# Fitting a nanobody to an acid-rimmed patch on a thioredoxin

This site on a Pseudoteredinibacter thiol-disulfide isomerase/thioredoxin posed a problem of mixed chemistry: a small, largely helical hydrophobic patch lay among carboxylates, glutamines and an arginine. A binder had to cover the nonpolar surface while compensating polar groups for the water it displaced. All structures and binding effects here were computed, and none was checked by experiment.

Target sequence: MKRSSWLAGIVKQKSLAFLSLLILTAALGACSKDQSVELANGSDLSLNAQQILVVNYWAKWCKPCLHEIPELNRLNQQDGITVVGFDFDKHQGQELNDLIAKMKIEFPVLAGHLEPNRIHPELTRKAQALPMTYLIRIPNPESGEAVRLSKALLGPQTEVGLLAKIEKFQSQL

Starting nanobody: EVQLVESGGGLVQAGESLRLSCAASGSTSGIYLIGWYRQPPGKQREGVAAISSSGGTDYAESVKGRFAISKANAKNTVYLQMNSLRPEDTAVYYCKVLKRIHTYWGQGTQVTVSS

Here is the predicted structure of the unmutated complex.
């Protein structure tokens, strides 16, 4: 089996036949694809290594977004939580980095050429209002659970409010 | 595992003050929030106030301006100062800790406000 991609639903995997067996699985070998995204500072964020991602859509003209930034900076300091910002206007390169510094954003920001679908396939660049926030739960890889995405949280948030929403989001299993 | 010890409840007259304490012990690393909830007679438990490990606070609208939550960083202790108490503040008050994915509750302390 020579593969550079993999099919959904196998799993068994085991396969299943197939596959593998495997393997089987042992496999592998398997070189699993690292799911990472480029950040505005040129580094990469490994999505699989995260526990809770907080995806925040912002723009420099959005006054409630500016007031929210200190709350998100504090939230990003919490163990097991990573905030990822998306610049709605998609500034790029040095212009984006100058803006991040000017606005005192201390959390990771997605590179300007990328869109939120690189973080989660159901996310788009569109927003009903700014600021807009999503919660994403990355499960322990050994649990067998799927990645979960919240509904959009519209309007400015606080650190305490988001922590409470994270509790509810995690308890809905 | 986190253990929570609440204190400071009692019977008071309307307009008076009480200060509740919640001391957290045991495995206290990774606490996101410590909060106060209350269960009025015959009603569901409701949130009152919360404080994050970074010091951010939030309050139920019904207690804003009357209640203040604070923490003593060195002691893992959270306080709820309850001023201008009203009969509708009568409830069992519970401390809650959110430690990442785990929630821990105290046993509760009764607050009774008579008119």
């Amino acid at each position: 089996m020579k593969r550079s991609s993999w099919l959904a639903g196998i799993v068994k995997q085991k396969s299943l036949a197939f596959l593998s067996l495997l393997i089987l699985t042992a496999a592998l070998g398997a070189c699993s694809k690292d799911q990472s995204v480029e950040l505005a500072n040129g580094s990469d964020l490994s999505l699989n290594a995260q526990q809770i991602l907080v995806v925040n859509y912002w723009a420099k003209w959005c006054k409630p977004c500016l007031h929210e930034i200190p709350e998100l900076n504090r939230l990003n300091q919490q163990d097991g939580i990573t905030v990822v910002g998306f610049d709605f206007d998609k500034h790029q390169g040095q212009e984006l980095n100058d803006l991040i510094a000017k606005m005192k954003i201390e959390f990771p920001v997605l590179a300007g050429h990328l869109e939120p679908n690189r973080i989660h396939p159901e996310l788009t660049r569109k927003a009903q209002a700014l600021p807009m926030t999503y919660l994403i739960r990355i499960p322990n890889p050994e649990s067998g659970e799927a990645v979960r995405l919240s509904k959009a949280l519209l309007g400015p948030q606080t650190e305490v409010g988001l922590l409470a929403k994270i509790e509810k989001f995690q308890s809905q299993l | 595992e986190v253990q929570l010890v609440e204190s400071g409840g009692g019977l008071v007259q309307a307009g008076e003050s009480l200060r509740l304490s919640c001391a957290a012990s045991g495995s206290t690393s990774g606490i996101y929030l410590i909060g106060w909830y209350r269960q009025p007679p015959g009603k569901q438990r409701e949130g009152v106030a919360a404080i994050s490990s970074s010091g951010g606070t939030d309050y139920a609208e019904s207690v804003k301006g009357r209640f203040a939550i604070s923490k003593a960083n060195a002691k893992n202790t959270v306080y709820l100062q309850m001023n201008s108490l009203r009969p509708e503040d009568t409830a069992v008050y519970y401390c809650k800790v959110l430690k990442r994915i785990h929630t821990y509750w105290g046993q509760g302390t009764q607050v009774t406000v008579s008119s």

Numbering is sequential along each chain and follows no antibody scheme. In the starting model, the binder's CDR1 set Y32 and L33 against the patch formed by target I81, V160 and L163. CDR2 serines hydrogen-bonded to target Q78 and E159, while K96 and R100 in CDR3 paired with target E167 and D79, respectively.

## 1. G30S

G30S in CDR1 was predicted to bind better than the start. Glycine had made no steady target contact, whereas serine hydrogen-bonded to target D79, and binder Y32 gained packing against that aspartate. The added bond may have steadied the loop, and this mutant became the working design.

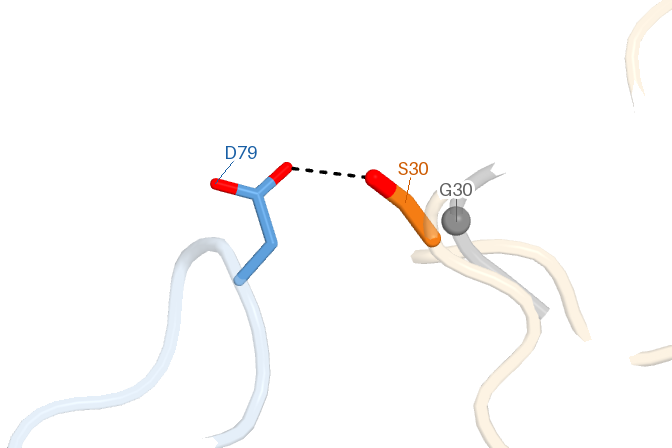
G30S beside target D79, with the old side chain gray, the new one orange and target residues blue. Dashes in these pictures mark polar contacts in a single prediction; some don't hold up in repeat predictions, and the text doesn't count them.

## 2. R100L

The predicted effect of R100L in CDR3 was strongly negative. Arginine had formed a salt bridge with target D79, which leucine cannot do, and the mutant found no reliable binding orientation.

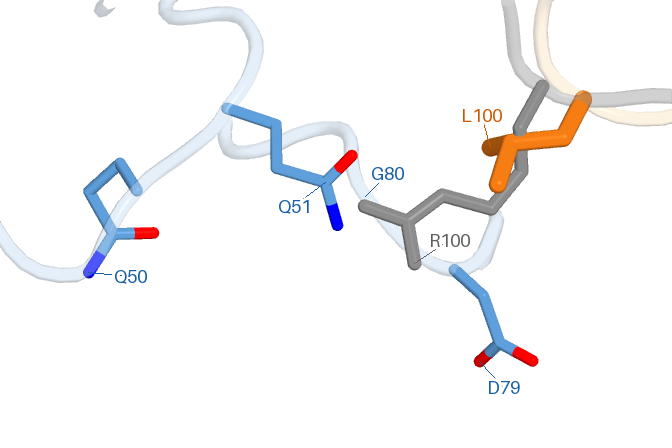
R100L with target Q50, Q51, D79 and G80.

## 3. I34V/R100L

I34V/R100L was also predicted to bind far worse than the working design. Neither residue at CDR1 position 34 steadily contacted the target. L100 only grazed target Q51, D79, G80 and Q170, again suggesting that the missing salt bridge was costly.

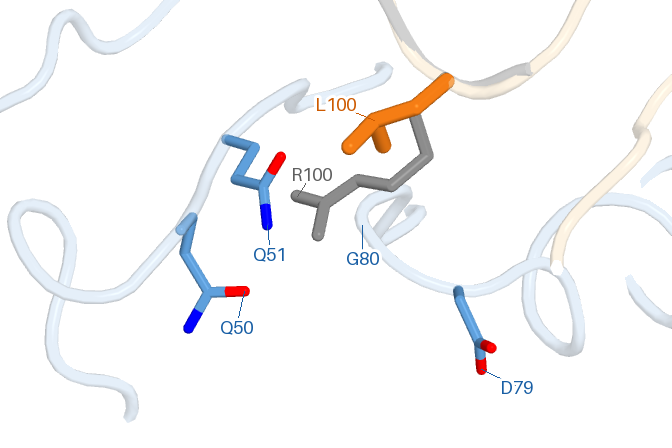
R100L from the double mutant, near target Q51 and D79.

## 4. T57M/R100K

T57M/R100K left predicted binding about the same and was not kept. In CDR2, methionine brushed target V160 as threonine had. Lysine preserved the salt bridge to target D79, packed against it and hydrogen-bonded to target Q51, although binder L33 lost its packing with target A164. Positive charge at position 100 thus seemed more important than arginine's particular shape.

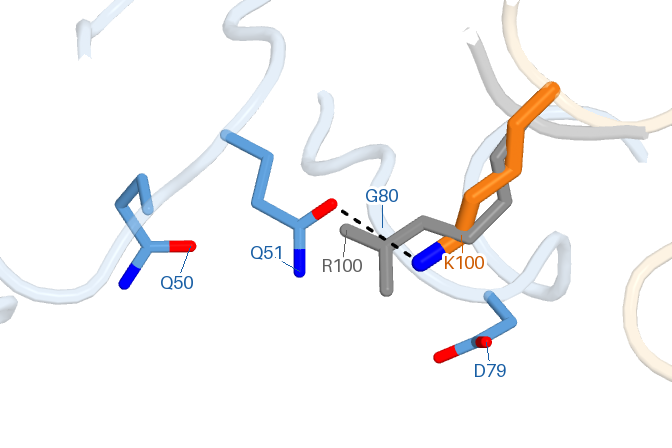
R100K alongside target Q51 and D79.

## 5. Y32K/D58F

Y32K/D58F was expected to reduce affinity sharply. Y32 had rested against target Q78, D79, I81 and L163 and hydrogen-bonded to the D79 backbone, while D58 in CDR2 had lain against target V160. The mutant could not be placed with confidence. Trading a well-packed ring for a charge was a plausible cause, but neither substitution was tested alone.

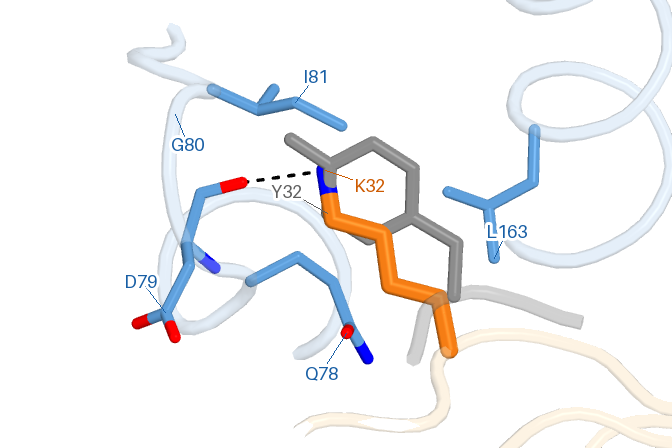
Y32K among target Q78, D79, I81 and L163.

## 6. Y32L

Y32L had a negative predicted effect. Leucine still reached target Q78, D79 and L163, but lost I81 and the backbone hydrogen bond, and binder L33 no longer packed against target V160. Hydrophobicity alone apparently could not replace tyrosine's reach and hydroxyl.

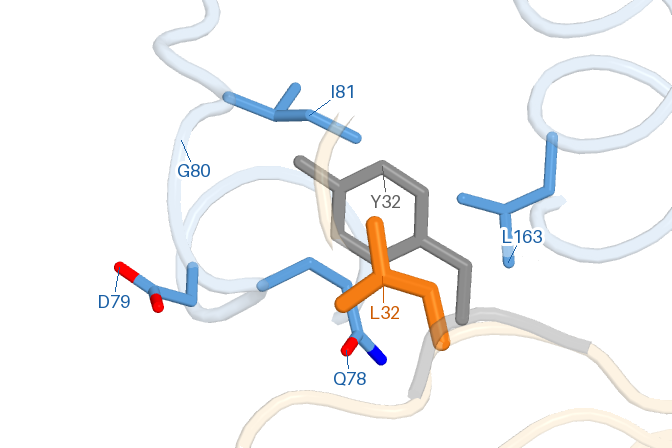
Y32L with target Q78, D79, I81 and L163.

## 7. I31F/S52I

I31F/S52I was predicted to bind much worse, and no dependable complex emerged. I31 in CDR1 had only skimmed target Q78, while S52 in CDR2 had hydrogen-bonded to target E159. Placing a nonpolar branch beside that carboxylate may have hurt, though the bulkier F31 could also have contributed.

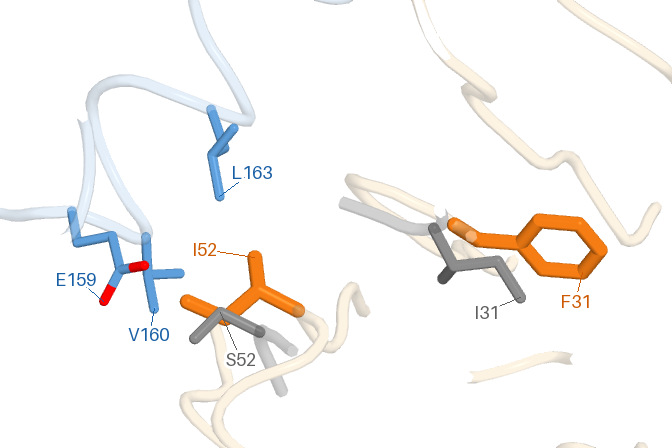
S52I and I31F, shown with target E159, V160 and L163.

## 8. L98R

For L98R in CDR3, the predicted effect was strongly negative. Leucine had packed against target E167, and although arginine might seem a natural partner for glutamate, the mutant's placement became uncertain. Binder K96 already paired with that glutamate, so another cation may have been poorly accommodated.

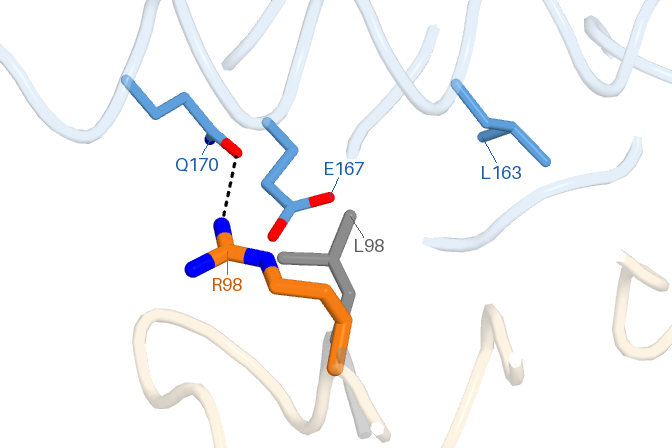
L98R near target L163, E167 and Q170.

## 9. Y32I/L33M

Y32I/L33M was expected to reduce affinity greatly. Methionine kept leucine's contacts with target V160, L163 and A164, but I32 retained only target Q78 and L163. The hydrogen bonds from binder positions 30 and 32 to target D79 both disappeared, while binder T103 gained packing with target E167. These contacts pointed toward the loss of tyrosine, without clearing methionine.

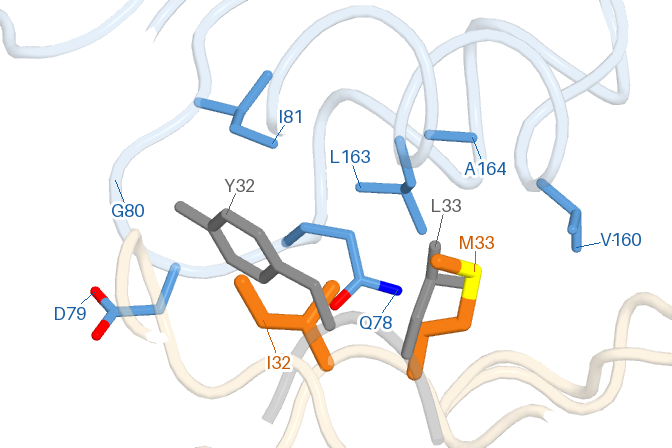
Y32I/L33M with target Q78, D79, I81, V160, L163 and A164.

## 10. L33R

L33R was predicted to bind far worse. Leucine had covered target V160, L163 and A164, and with arginine the model gave no convincing arrangement. Those nonpolar residues probably offered nothing to repay stripping water from a charged group.

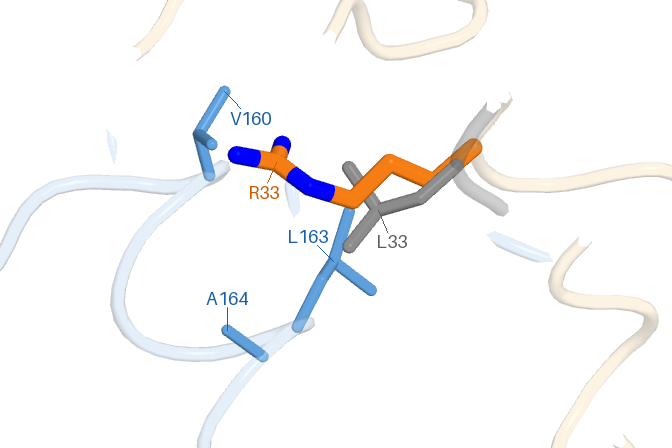
L33R laid onto the earlier design's pose, beside target V160, L163 and A164.

## 11. A50P/S54N

The predicted effect of A50P/S54N in CDR2 was neutral, so the working design stayed unchanged. Proline packed against target V160, which alanine had hardly reached. Asparagine kept serine's hydrogen bond to target E159 and added packing with target R74 and E159. The extra contacts brought no evident benefit.

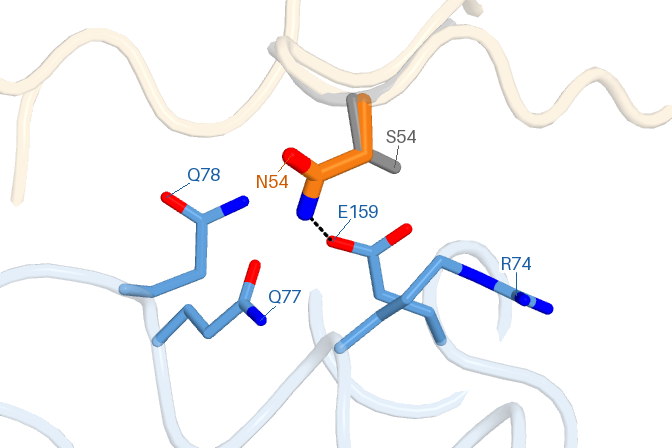
S54N with target R74, Q77, Q78 and E159.

## 12. G56E

G56E in CDR2 was expected to reduce affinity substantially. Glycine had sat lightly against target V160. Glutamate packed and formed a salt bridge with target R74, but also approached target E71, and binder L33 lost its packing with target A164. Repulsion between the acids may have outweighed the new ion pair.

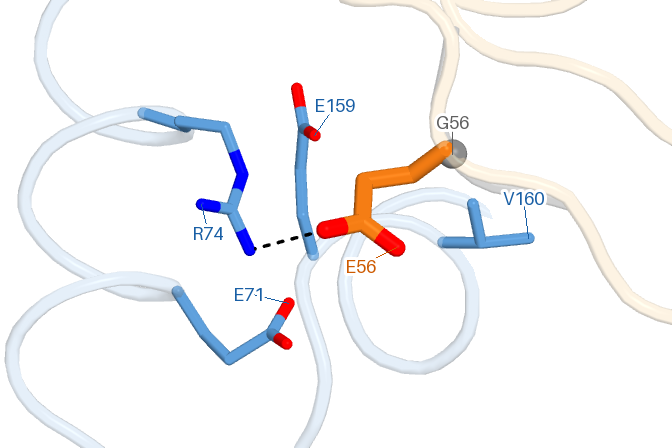
G56E near target E71, R74, E159 and V160.

## 13. L33I

L33I had a strongly negative predicted effect. Isoleucine held on to target L163 but gave up V160 and A164, and binder Y32 lost packing with target D79. Moving the branch closer to the backbone apparently spoiled the fit, despite similar size and hydrophobicity.

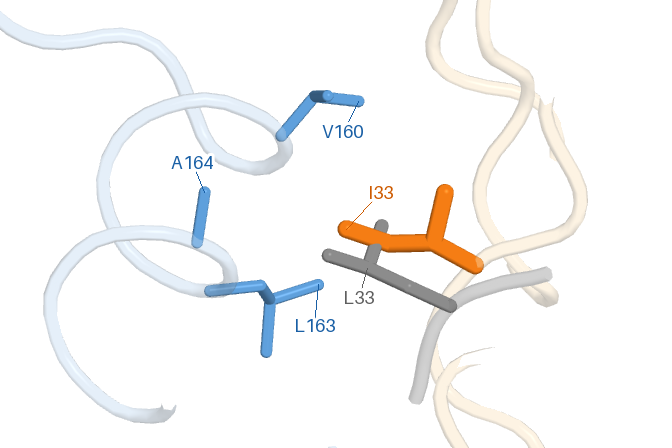
L33I with target V160, L163 and A164.

## 14. G56S/L98F

G56S/L98F was expected to enhance affinity and joined G30S in the working design. Where glycine had only grazed target V160, serine hydrogen-bonded to target R74 and E159 without adding charge. Phenylalanine kept leucine's packing with target E167 and extended it to I166. Either substitution, or both, could have supplied the gain.

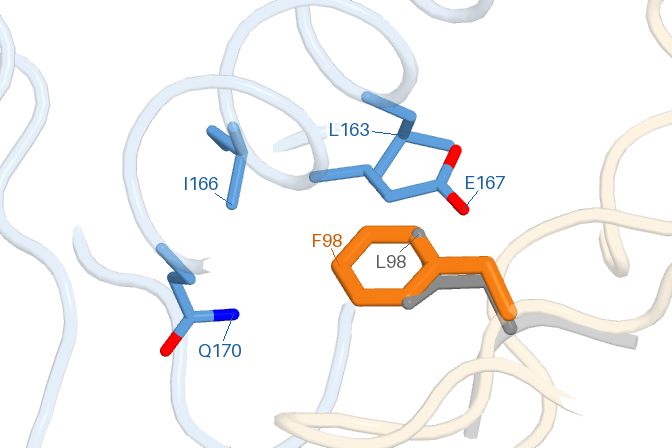
L98F beside target L163, I166, E167 and Q170.

## 15. S29F

S29F in CDR1 was predicted to bind worse than the updated working design. Neither serine nor phenylalanine made a steady target contact, so the contacts did not explain the result.

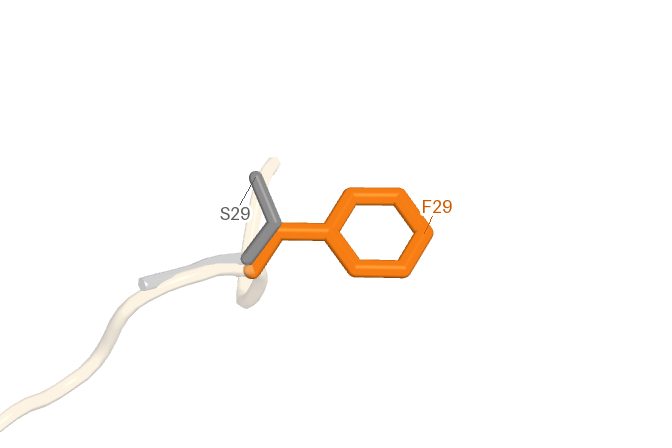
S29F, with no target residue close enough to be drawn.

## 16. S56H/K96A

The predicted effect of S56H/K96A was strongly negative, and the binding orientation became unreliable. The substitutions removed both the serine that bonded to target R74 and E159 and the lysine that paired with target E167. Their separate costs remained unknown.

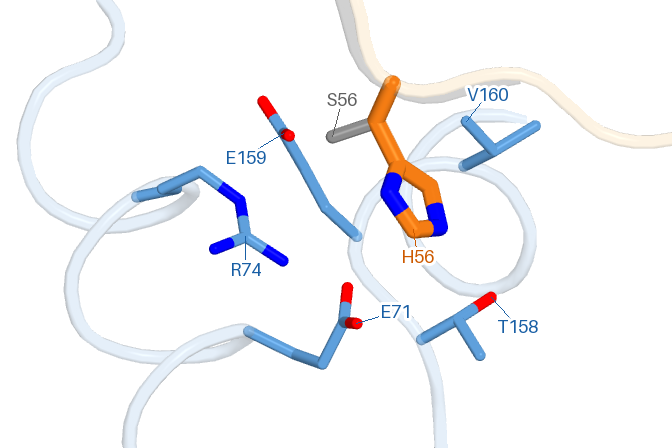
S56H laid onto the earlier design's pose, near target E71, R74 and E159.

## What this target wants from a binder

The best design was G30S/G56S/L98F. It was predicted to bind far better than the start, with moderate confidence in the modelled interface.

Final sequence: EVQLVESGGGLVQAGESLRLSCAASGSTSSIYLIGWYRQPPGKQREGVAAISSSGSTDYAESVKGRFAISKANAKNTVYLQMNSLRPEDTAVYYCKVFKRIHTYWGQGTQVTVSS

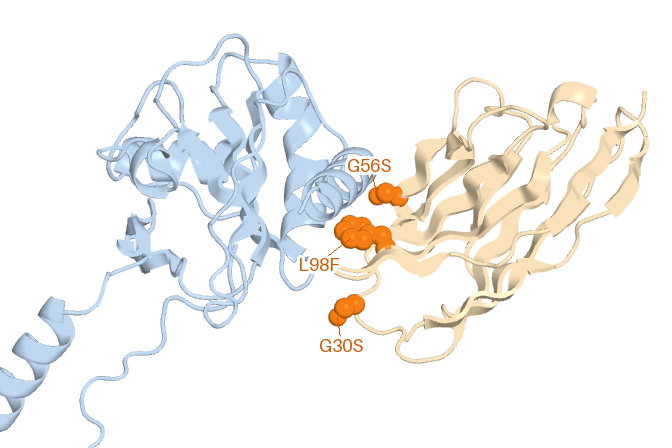
The final complex, with the target pale blue, the binder pale orange and the G30S, G56S and L98F side chains as orange spheres.

At the hydrophobic patch, the predictions favored exact shape in CDR1: leucine at position 33 across target V160, L163 and A164, and tyrosine at 32 to reach target I81 and the D79 backbone. In CDR3, they favored a nonpolar residue at 98, with phenylalanine spanning target I166 and E167 in the best design.

Around the rim, they favored a cation at binder position 100, arginine or apparently lysine, and serine at 30, both facing target D79. The best model also met target E167 with binder K96 and T103, and target R74, Q78 and E159 with serines at binder positions 52, 53, 54 and 56, although their individual contributions were not isolated.

The predictions argued against charge on the hydrophobic patch, aliphatic replacements for binder Y32, isoleucine at 33, leucine at 100 and phenylalanine at 29. They also disfavored glutamate at 56 and arginine at 98, where a nearby opposite charge on the target was not enough to make a charged side chain useful.